The target is a YokE-like PH domain-containing protein from Enterococcus.

Target sequence: MGFILQHEELKNYLKERNLLFGSDKIVYAQLPAENYAWLSITTKSIVILQVDMFGRLVKEGELVLNAEQTAFRFMENTFASYNFIAKENEKNEEFFIFKISKRILGNKQHKRDLEDLKQLYIKK

Starting nanobody, numbered sequentially along the chain: QVQLVESGGGLVQAGGSLRLSCAASGFTDVLYQTWWYRQAPGKEREWVAAISSRSGRTWYADSVKGRFTISRDNAKNTVYLQMNSLKPEDTAVYYCNVQVLLPNDDYDNYWGQGTQVTVSA

Backbone model:
Amino acid sequence: MGFILQHEELKNYLKERNLLFGSDKIVYAQLPAENYAWLSITTKSIVILQVDMFGRLVKEGELVLNAEQTAFRFMENTFASYNFIAKENEKNEEFFIFKISKRILGNKQHKRDLEDLKQLYIKK
Amino acid sequence: QVQLVESGGGLVQAGGSLRLSCAASGFTDVLYQTWWYRQAPGKEREWVAAISSRSGRTWYADSVKGRFTISRDNAKNTVYLQMNSLKPEDTAVYYCNVQVLLPNDDYDNYWGQGTQVTVSA
């Protein structure tokens, strides 16, 4: 049985792992391998929390990226989604790609955090 | 056209080592990153390691950190995954995946056919 995790549960896990920073914006994404993950994004880091086929967090599967030297771009991909690309600020030597639906059924906080991220990064 | 050929899989006893190779062709002065994924029977594909084509920076899943090393040989257009201290839970089909960033911030995504790694107790 699979669930869509709620932000409270995601924040509890992040706190347990010492990866919660209080300004976290948490959104659900599809990765290029067609697997899924929750992204917790701050000005300091991007934490990628993989989920299994039942929607549960994969233990020890998180990846932590340094966001302080990372440029972010939102590109409207379809009517219902964005491509979100994280690139190093230097000569575009590294990148990470996420497909983020504008809405997630069963998790309204996703959309709110996505809109906050768009305002934070698109205008800059 | 991009083509990926994995090799180096096989049967090995626990504690042993294998080196996987991913030979890539068809890239022309584009930014790309090579990923290794693995898929065990009955499980989803999971990320293992990655390396950037230009910076050479590497990333590892916590479950393999310290045991696996990803590297590249640009003269051969080949990425390697050195797997040491292998455990039965490392048994999986290992896939090479190349992600290419396009000029308009879109991307291409390429997969090899996979190579079997079996680690016996």

All structures and binding effects described here are predicted by computation, and none has been measured in the laboratory.

## Step 1: Position 59

The Trp59Val variant of the binder is predicted to lose affinity against the starting design, which remains the template for further swaps. In CDR2, Trp59 lies against target Leu63, Glu94 and Phe96, whereas valine makes no lasting contact. Binder Ser52 also loses its hydrogen bond to the backbone of target Glu93. Valine is hydrophobic, but probably too short to cover the surface that the indole ring spans.

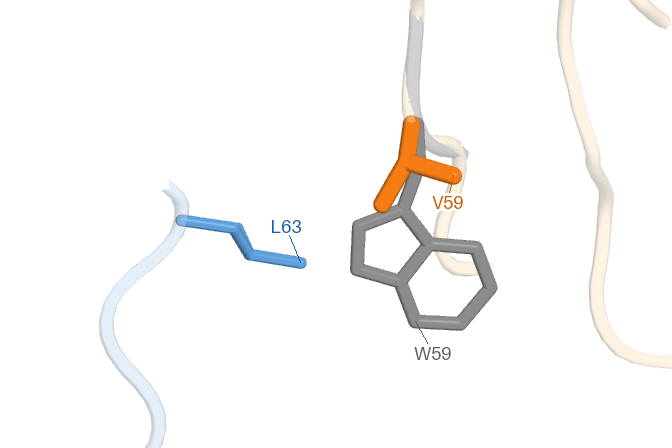
Trp59Val near target Leu63, with the old binder laid onto the new pose, the old side chain gray, the new one orange and the target blue. Only one of the repeated predictions is pictured each time, with dashes for its possible hydrogen bonds; only those that persist from model to model count as bonds in the text.

## Step 2: Positions 54, 105 and 107

With Arg54Thr + Asp105Glu + Tyr107Ile, predicted binding moves sharply downward. In the template, Arg54 touches target Glu93. In CDR3, Asp105 forms salt bridges with target Arg73 and Lys87, and Tyr107 rests on target Pro32 and Ile97. The variant cannot be placed reliably on the target, so its contacts are unknown. Keeping a negative charge at position 105 is evidently not enough to sustain this combination.

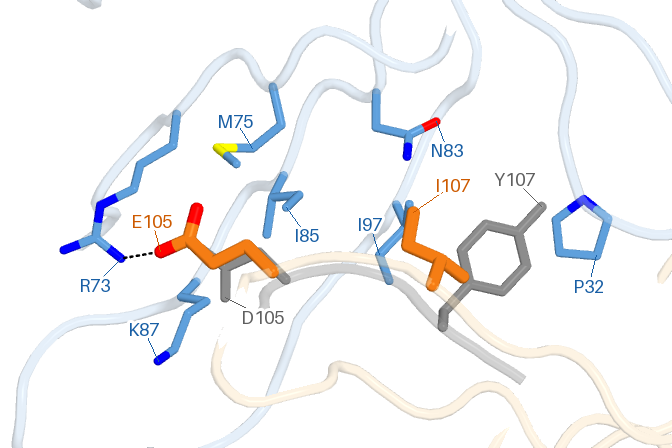
Asp105Glu and Tyr107Ile beside target Pro32, Arg73, Lys87 and Ile97.

## Step 3: Positions 99, 104 and 105

For the Gln99Ser + Asn104Asp + Asp105Gly variant, the computed affinity declines steeply. Binder Gln99 originally meets target Pro32 and Phe95, while Asn104 only grazes target Met75. No dependable binding geometry emerges after the swaps. Serine has less reach than glutamine, and glycine cannot make the salt bridges of Asp105, so either loss might contribute.

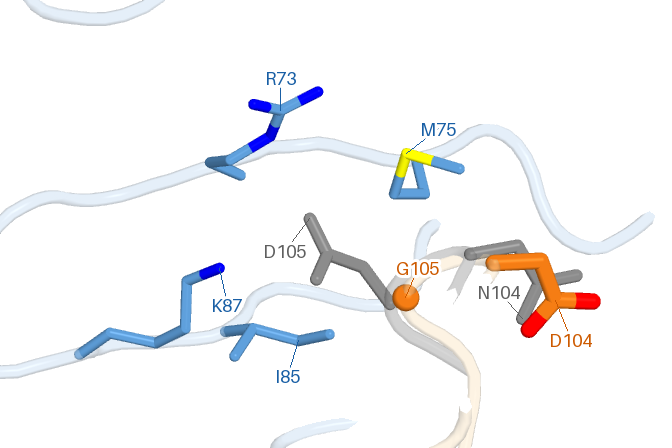
Asp105Gly and Asn104Asp, laid onto the template's pose, near target Arg73, Met75, Ile85 and Lys87.

## Step 4: Position 57

All told, the Arg57Lys variant is expected to bind about as strongly as the template, which is retained. Arg57 in CDR2 forms salt bridges with target Glu88 and Glu94. Lysine still leans on Glu94 but makes neither bridge. Their loss costs little, suggesting that a positive charge near this acidic patch matters more than an exact pairing.

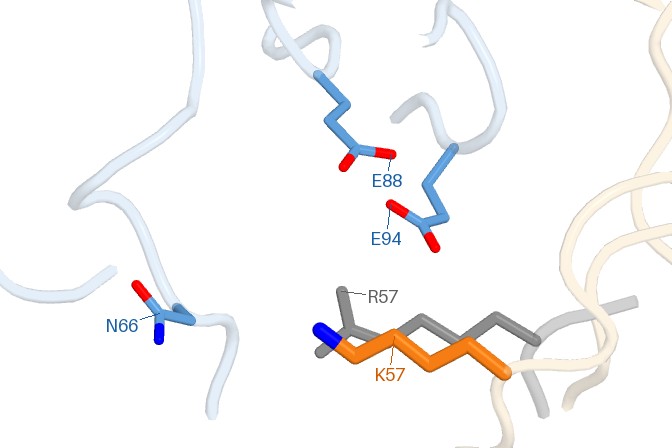
Arg57Lys with target Asn66, Glu88 and Glu94.

## Step 5: Positions 33, 55 and 107

The Gln33Tyr + Ser55Arg + Tyr107Gln variant loses a great deal of predicted affinity. In the template, Gln33 of CDR1 hydrogen-bonds to the backbone of target Phe95, and Ser55 to target Glu94. The variant's placement is uncertain. Bulkier residues may disturb these short-range bonds, and glutamine may be a poor substitute for the Tyr107 ring against target Pro32 and Ile97.

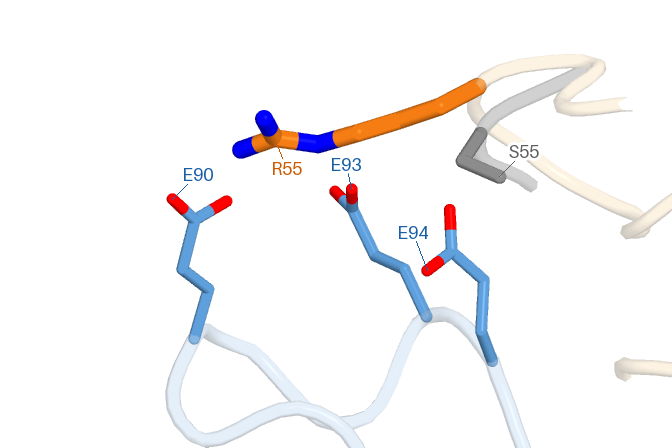
Ser55Arg, laid onto the template's pose, near target Glu90, Glu93 and Glu94.

## Step 6: Positions 31, 57 and 109

For Leu31Gln + Arg57Tyr + Asn109Ile, the direction of modelled binding is downward. Binder Gln31 keeps leucine's contacts with target Asn92 and Glu93 but loses Phe95. Tyr57 touches target Glu94 without arginine's salt bridges. Ile109 stays against target Pro32, but its side chain cannot donate asparagine's hydrogen bond to that residue's backbone. Each swap thus gives up an interaction, and their separate costs are unknown.

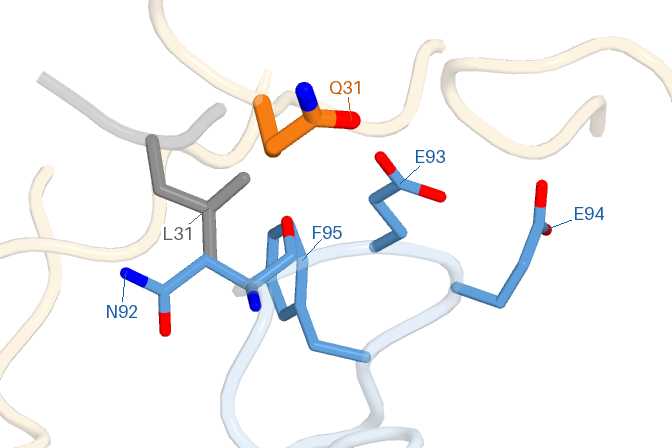
Leu31Gln beside target Asn92, Glu93, Glu94 and Phe95.

## Step 7: Positions 35, 55, 107 and 109

For the Trp35Phe + Ser55Arg + Tyr107Lys + Asn109Asp variant, the predicted affinity declines. The template sets Trp35 against target Phe96, and both Tyr107 and Asn109 against target Pro32. The new complex is too uncertain to read, although a smaller ring and new charges beside nonpolar residues are plausible liabilities. Arg55 would seem to complement target Glu93 and Glu94, yet it again belongs to a weaker combination.

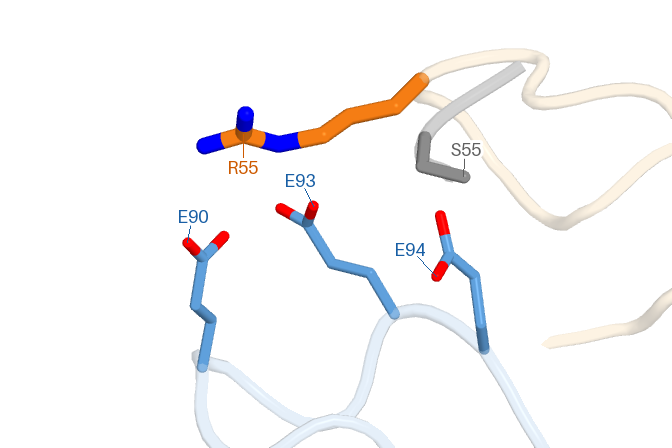
Ser55Arg in this variant, laid onto the template's pose, with target Glu90, Glu93 and Glu94.

## Step 8: Position 57

Overall, the Arg57Met variant is computed to bind the target far more weakly. Methionine is long and flexible like arginine, but cannot form its salt bridges with target Glu88 and Glu94, and the variant finds no convincing pose. Since lysine is tolerated in step 4, this single swap points to positive charge as the property that matters here.

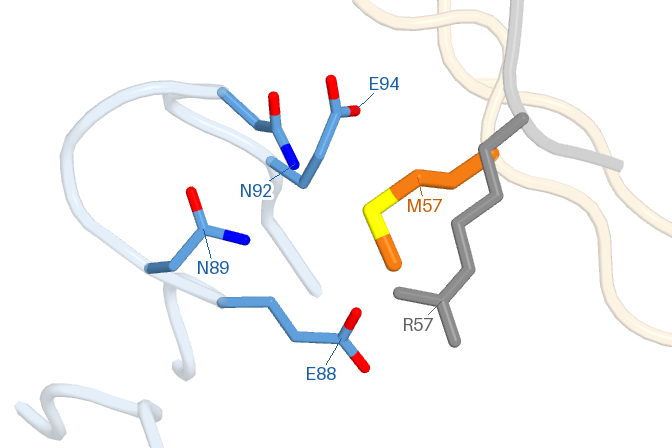
Arg57Met near target Glu88, Asn89, Asn92 and Glu94.

## Step 9: Positions 31, 55 and 105

The Leu31Thr + Ser55Gly + Asp105Ile variant suffers a large loss of predicted affinity. The swaps shorten the binder side chain that meets target Phe95, remove the hydroxyl that bonds to target Glu94, and neutralize the partner of target Arg73 and Lys87. Without a trustworthy structure for the variant, the loss cannot be traced to any one of them.

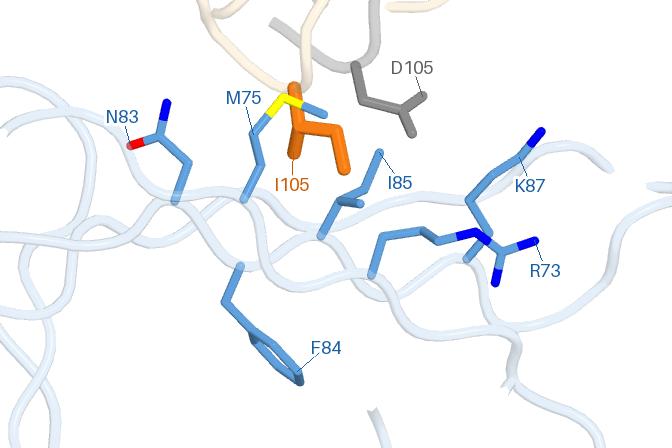
Asp105Ile among target Arg73, Met75, Ile85 and Lys87.

## Step 10: Positions 52, 57, 99 and 104

With Ser52Gly + Arg57Lys + Gln99Ile + Asn104Gly, predicted binding moves upward, and all four swaps enter the template. Binder Ile99 takes over glutamine's contacts with target Pro32 and Phe95, nonpolar partners that plausibly suit it better. Lys57 keeps a salt bridge with target Glu88. Gly52 gives up serine's bond to the backbone of target Glu93, and Gly104 has no stable contact.

Elsewhere, binder Gln33 gains contact with target Phe96, and Ser55 adds a backbone hydrogen bond to target Glu94. The glycines may let the loops settle differently, but the gain belongs to the set as a whole.

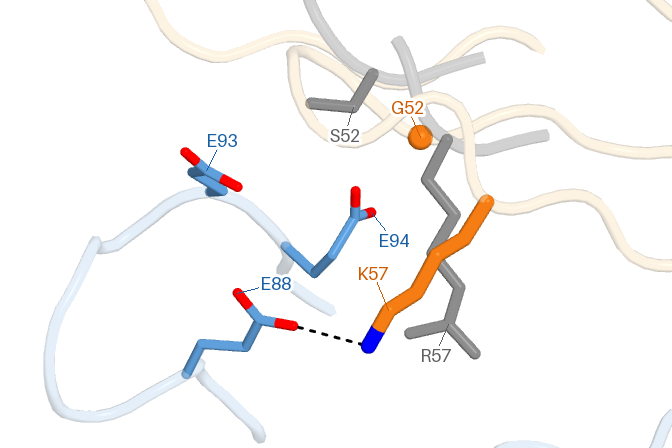
Arg57Lys and Ser52Gly with target Glu88, Glu93 and Glu94.

## Step 11: Positions 31, 52 and 105

For the Leu31Pro + Gly52Ser + Asp105Tyr variant, the modelled affinity holds roughly steady, and the template is unchanged. Binder Pro31 loses leucine's contacts with target Glu93 and Phe95, while Tyr32 now engages Phe95. Ser52 gains a hydrogen bond to target Glu94 as Ser55 loses its own. Tyr105 gives up aspartate's salt bridges and lies on target Met75, Ile85 and Phe95. Gains and losses appear to cancel, suggesting that position 105 need not be acidic.

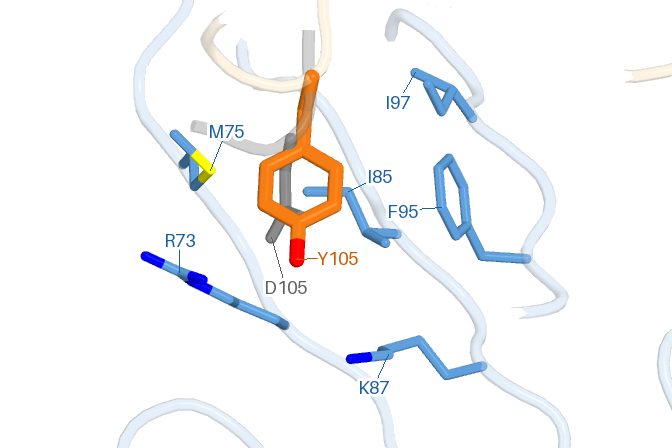
Asp105Tyr beside target Arg73, Met75, Ile85, Lys87 and Phe95.

## Step 12: Positions 29, 99 and 105

All told, the Asp29Phe + Ile99Leu + Asp105Gly variant is predicted to bind much more weakly. Binder Asp29 has no persistent contact to lose, but Ile99 sits on target Pro32 and Phe95, and Asp105 pairs with target Arg73 and Lys87. The variant's pose is unresolved. Glycine at 105 is a suspect shared with step 3, though leucine's different branching or the new phenylalanine could also matter.

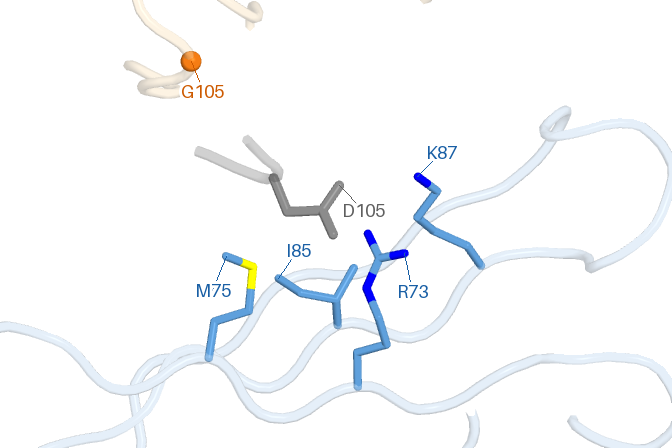
Asp105Gly, laid onto the template's pose, near target Arg73, Met75, Ile85 and Lys87.

## Step 13: Positions 32, 99, 101 and 105

The Tyr32Gly + Ile99His + Leu101Val + Asp105Arg variant loses much of its computed affinity. In the template, Tyr32 brushes target Phe95, while Ile99 and Leu101 together cover target Pro32, Phe95 and Ile97. No reliable complex is obtained. A more polar histidine and a shorter valine may weaken this hydrophobic cover, and Arg105 may be repelled by target Arg73 and Lys87.

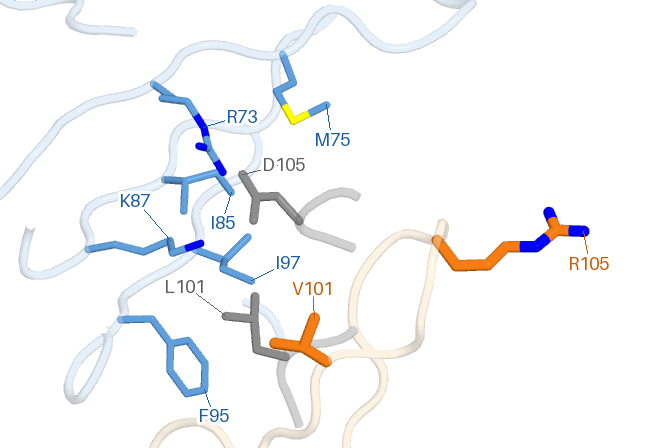
Asp105Arg and Leu101Val, laid onto the template's pose, with target Arg73, Lys87, Phe95 and Ile97.

## Step 14: Positions 31, 104 and 105

For Leu31Met + Gly104Pro + Asp105Leu, the direction of predicted binding is upward, and this variant becomes the template. Binder Met31 keeps target Glu93 and exchanges Phe95 for Glu94. Leu105 retains contact with target Ile85 but forms no salt bridges, and Pro104, like glycine, has no steady partner. Binder Gln33, Ile99 and Leu101 also lose some packing, so the contacts do not explain the gain. Proline may stiffen CDR3, and leucine may be easier to bury than aspartate.

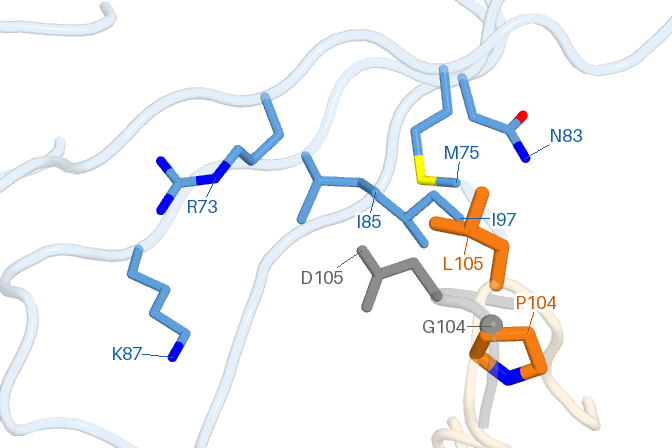
Asp105Leu and Gly104Pro near target Arg73, Met75, Ile85 and Lys87.

## Step 15: Positions 31, 54 and 101

For the Met31Trp + Arg54Pro + Leu101Ile variant, the expected affinity declines. In the current template, Arg54 forms a salt bridge with target Glu93, whereas proline merely skims Glu94. Binder Trp31 keeps target Glu93 but loses Glu94. Ile101 adds target Ile97 to its Phe95 contact, and Asn109 regains its bond to the backbone of target Pro32. The lost charge or proline's constraint on CDR2 may outweigh these additions, though neither is tested alone.

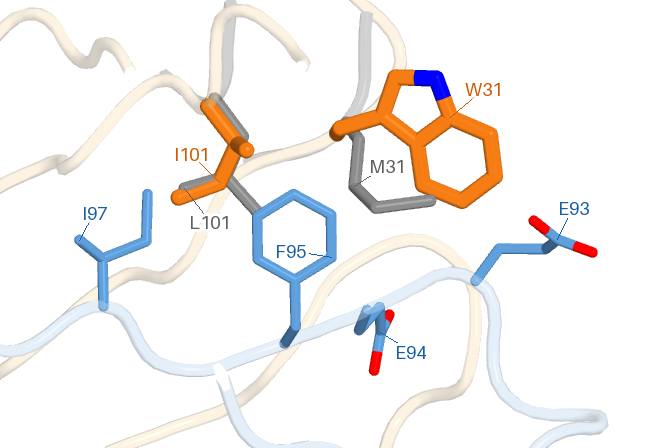
Met31Trp and Leu101Ile with target Glu93, Glu94, Phe95 and Ile97.

## Step 16: Positions 57, 99, 103 and 105

Taken as a whole, the Lys57Arg + Ile99Ser + Pro103Asp + Leu105Gly variant is modelled to bind far more weakly. In the template, Ile99 rests on target Pro32 and Leu105 on target Ile85, while Lys57 scarcely reaches target Glu88 and Pro103 has no regular partner. The variant has no well-defined pose. Arginine serves at 57 in the starting design, so the CDR3 swaps, which strip away nonpolar side chains, seem the likelier cause.

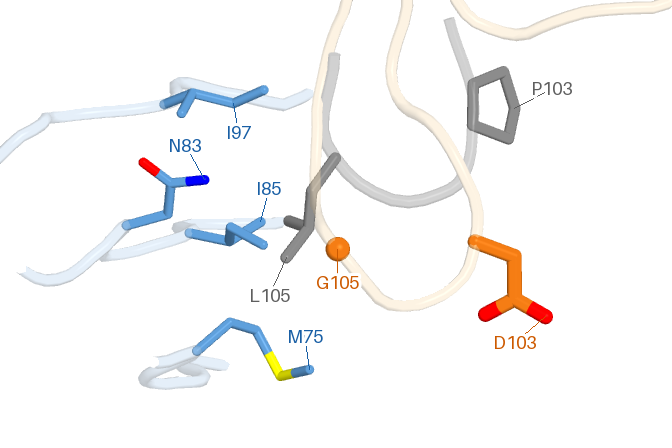
Leu105Gly and Pro103Asp near target Met75, Asn83, Ile85 and Ile97.

## Step 17: Position 31

The Met31Leu variant gains predicted affinity and becomes the template. Methionine touches target Glu93 and Glu94, the restored leucine touches only Glu93, and binder Ser55 loses a hydrogen bond to target Glu94. These contacts do not account for the improvement, although the less flexible leucine may cost less to immobilize. The reversal also implies that the gain in step 14 comes from Gly104Pro + Asp105Leu, whose individual effects remain unseparated.

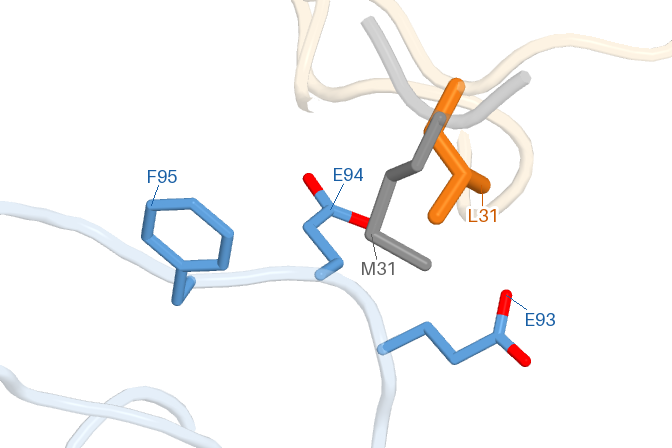
Met31Leu beside target Glu93, Glu94 and Phe95.

## The resulting design

The best design is that of step 17, which carries Ser52Gly + Arg57Lys + Gln99Ile + Asn104Pro + Asp105Leu relative to the start. It is predicted to bind far better than the starting nanobody, and its interface is modelled with moderate confidence.

Final sequence: QVQLVESGGGLVQAGGSLRLSCAASGFTDVLYQTWWYRQAPGKEREWVAAIGSRSGKTWYADSVKGRFTISRDNAKNTVYLQMNSLKPEDTAVYYCNVIVLLPPLDYDNYWGQGTQVTVSA

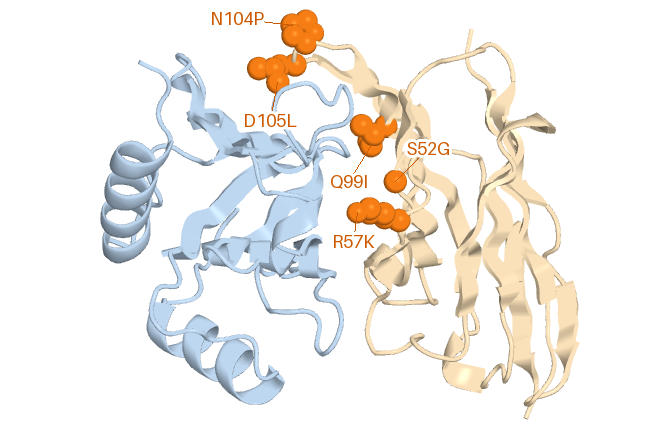
The final complex, with the target pale blue, the binder pale orange and the side chains that differ from the start as orange spheres.

## What the target wants from a binder

The predictions favor large aromatic residues over the surface around target Leu63. In the final model, binder Trp35, framework Trp47 and Trp59 all meet this residue, with Trp47 extending to target Ile48 and Leu49, and Trp59 to target Leu65 and Phe96. Only Trp59 is tested alone, and valine is a poorer fit. Polar contacts accompany this core: binder Gln33 bonds to the backbone of target Phe95, Ser53 bonds to target Glu94, and Asp62 pairs with target Arg17.

In CDR3, the favored combination is largely nonpolar, with Ile99 on target Pro32, Leu101 on target Phe95, and Pro104 preceding Leu105, which meets target Phe74 and Ile85. Binder Tyr107 covers target Pro32 and Ile97 and hydrogen-bonds to target Lys99. In the other binder loops, single swaps favor leucine over methionine at 31, and lysine or arginine over methionine at 57. Positive charge seems useful at 57, even though the final Lys57 rests on target Gln69 without a salt bridge.

The predictions therefore argue against shrinking binder Trp59 or neutralizing position 57. They also disfavor combinations that put glycine at 105, put serine at 99 or replace Tyr107, although these warnings are less certain because each of those swaps occurs only alongside others.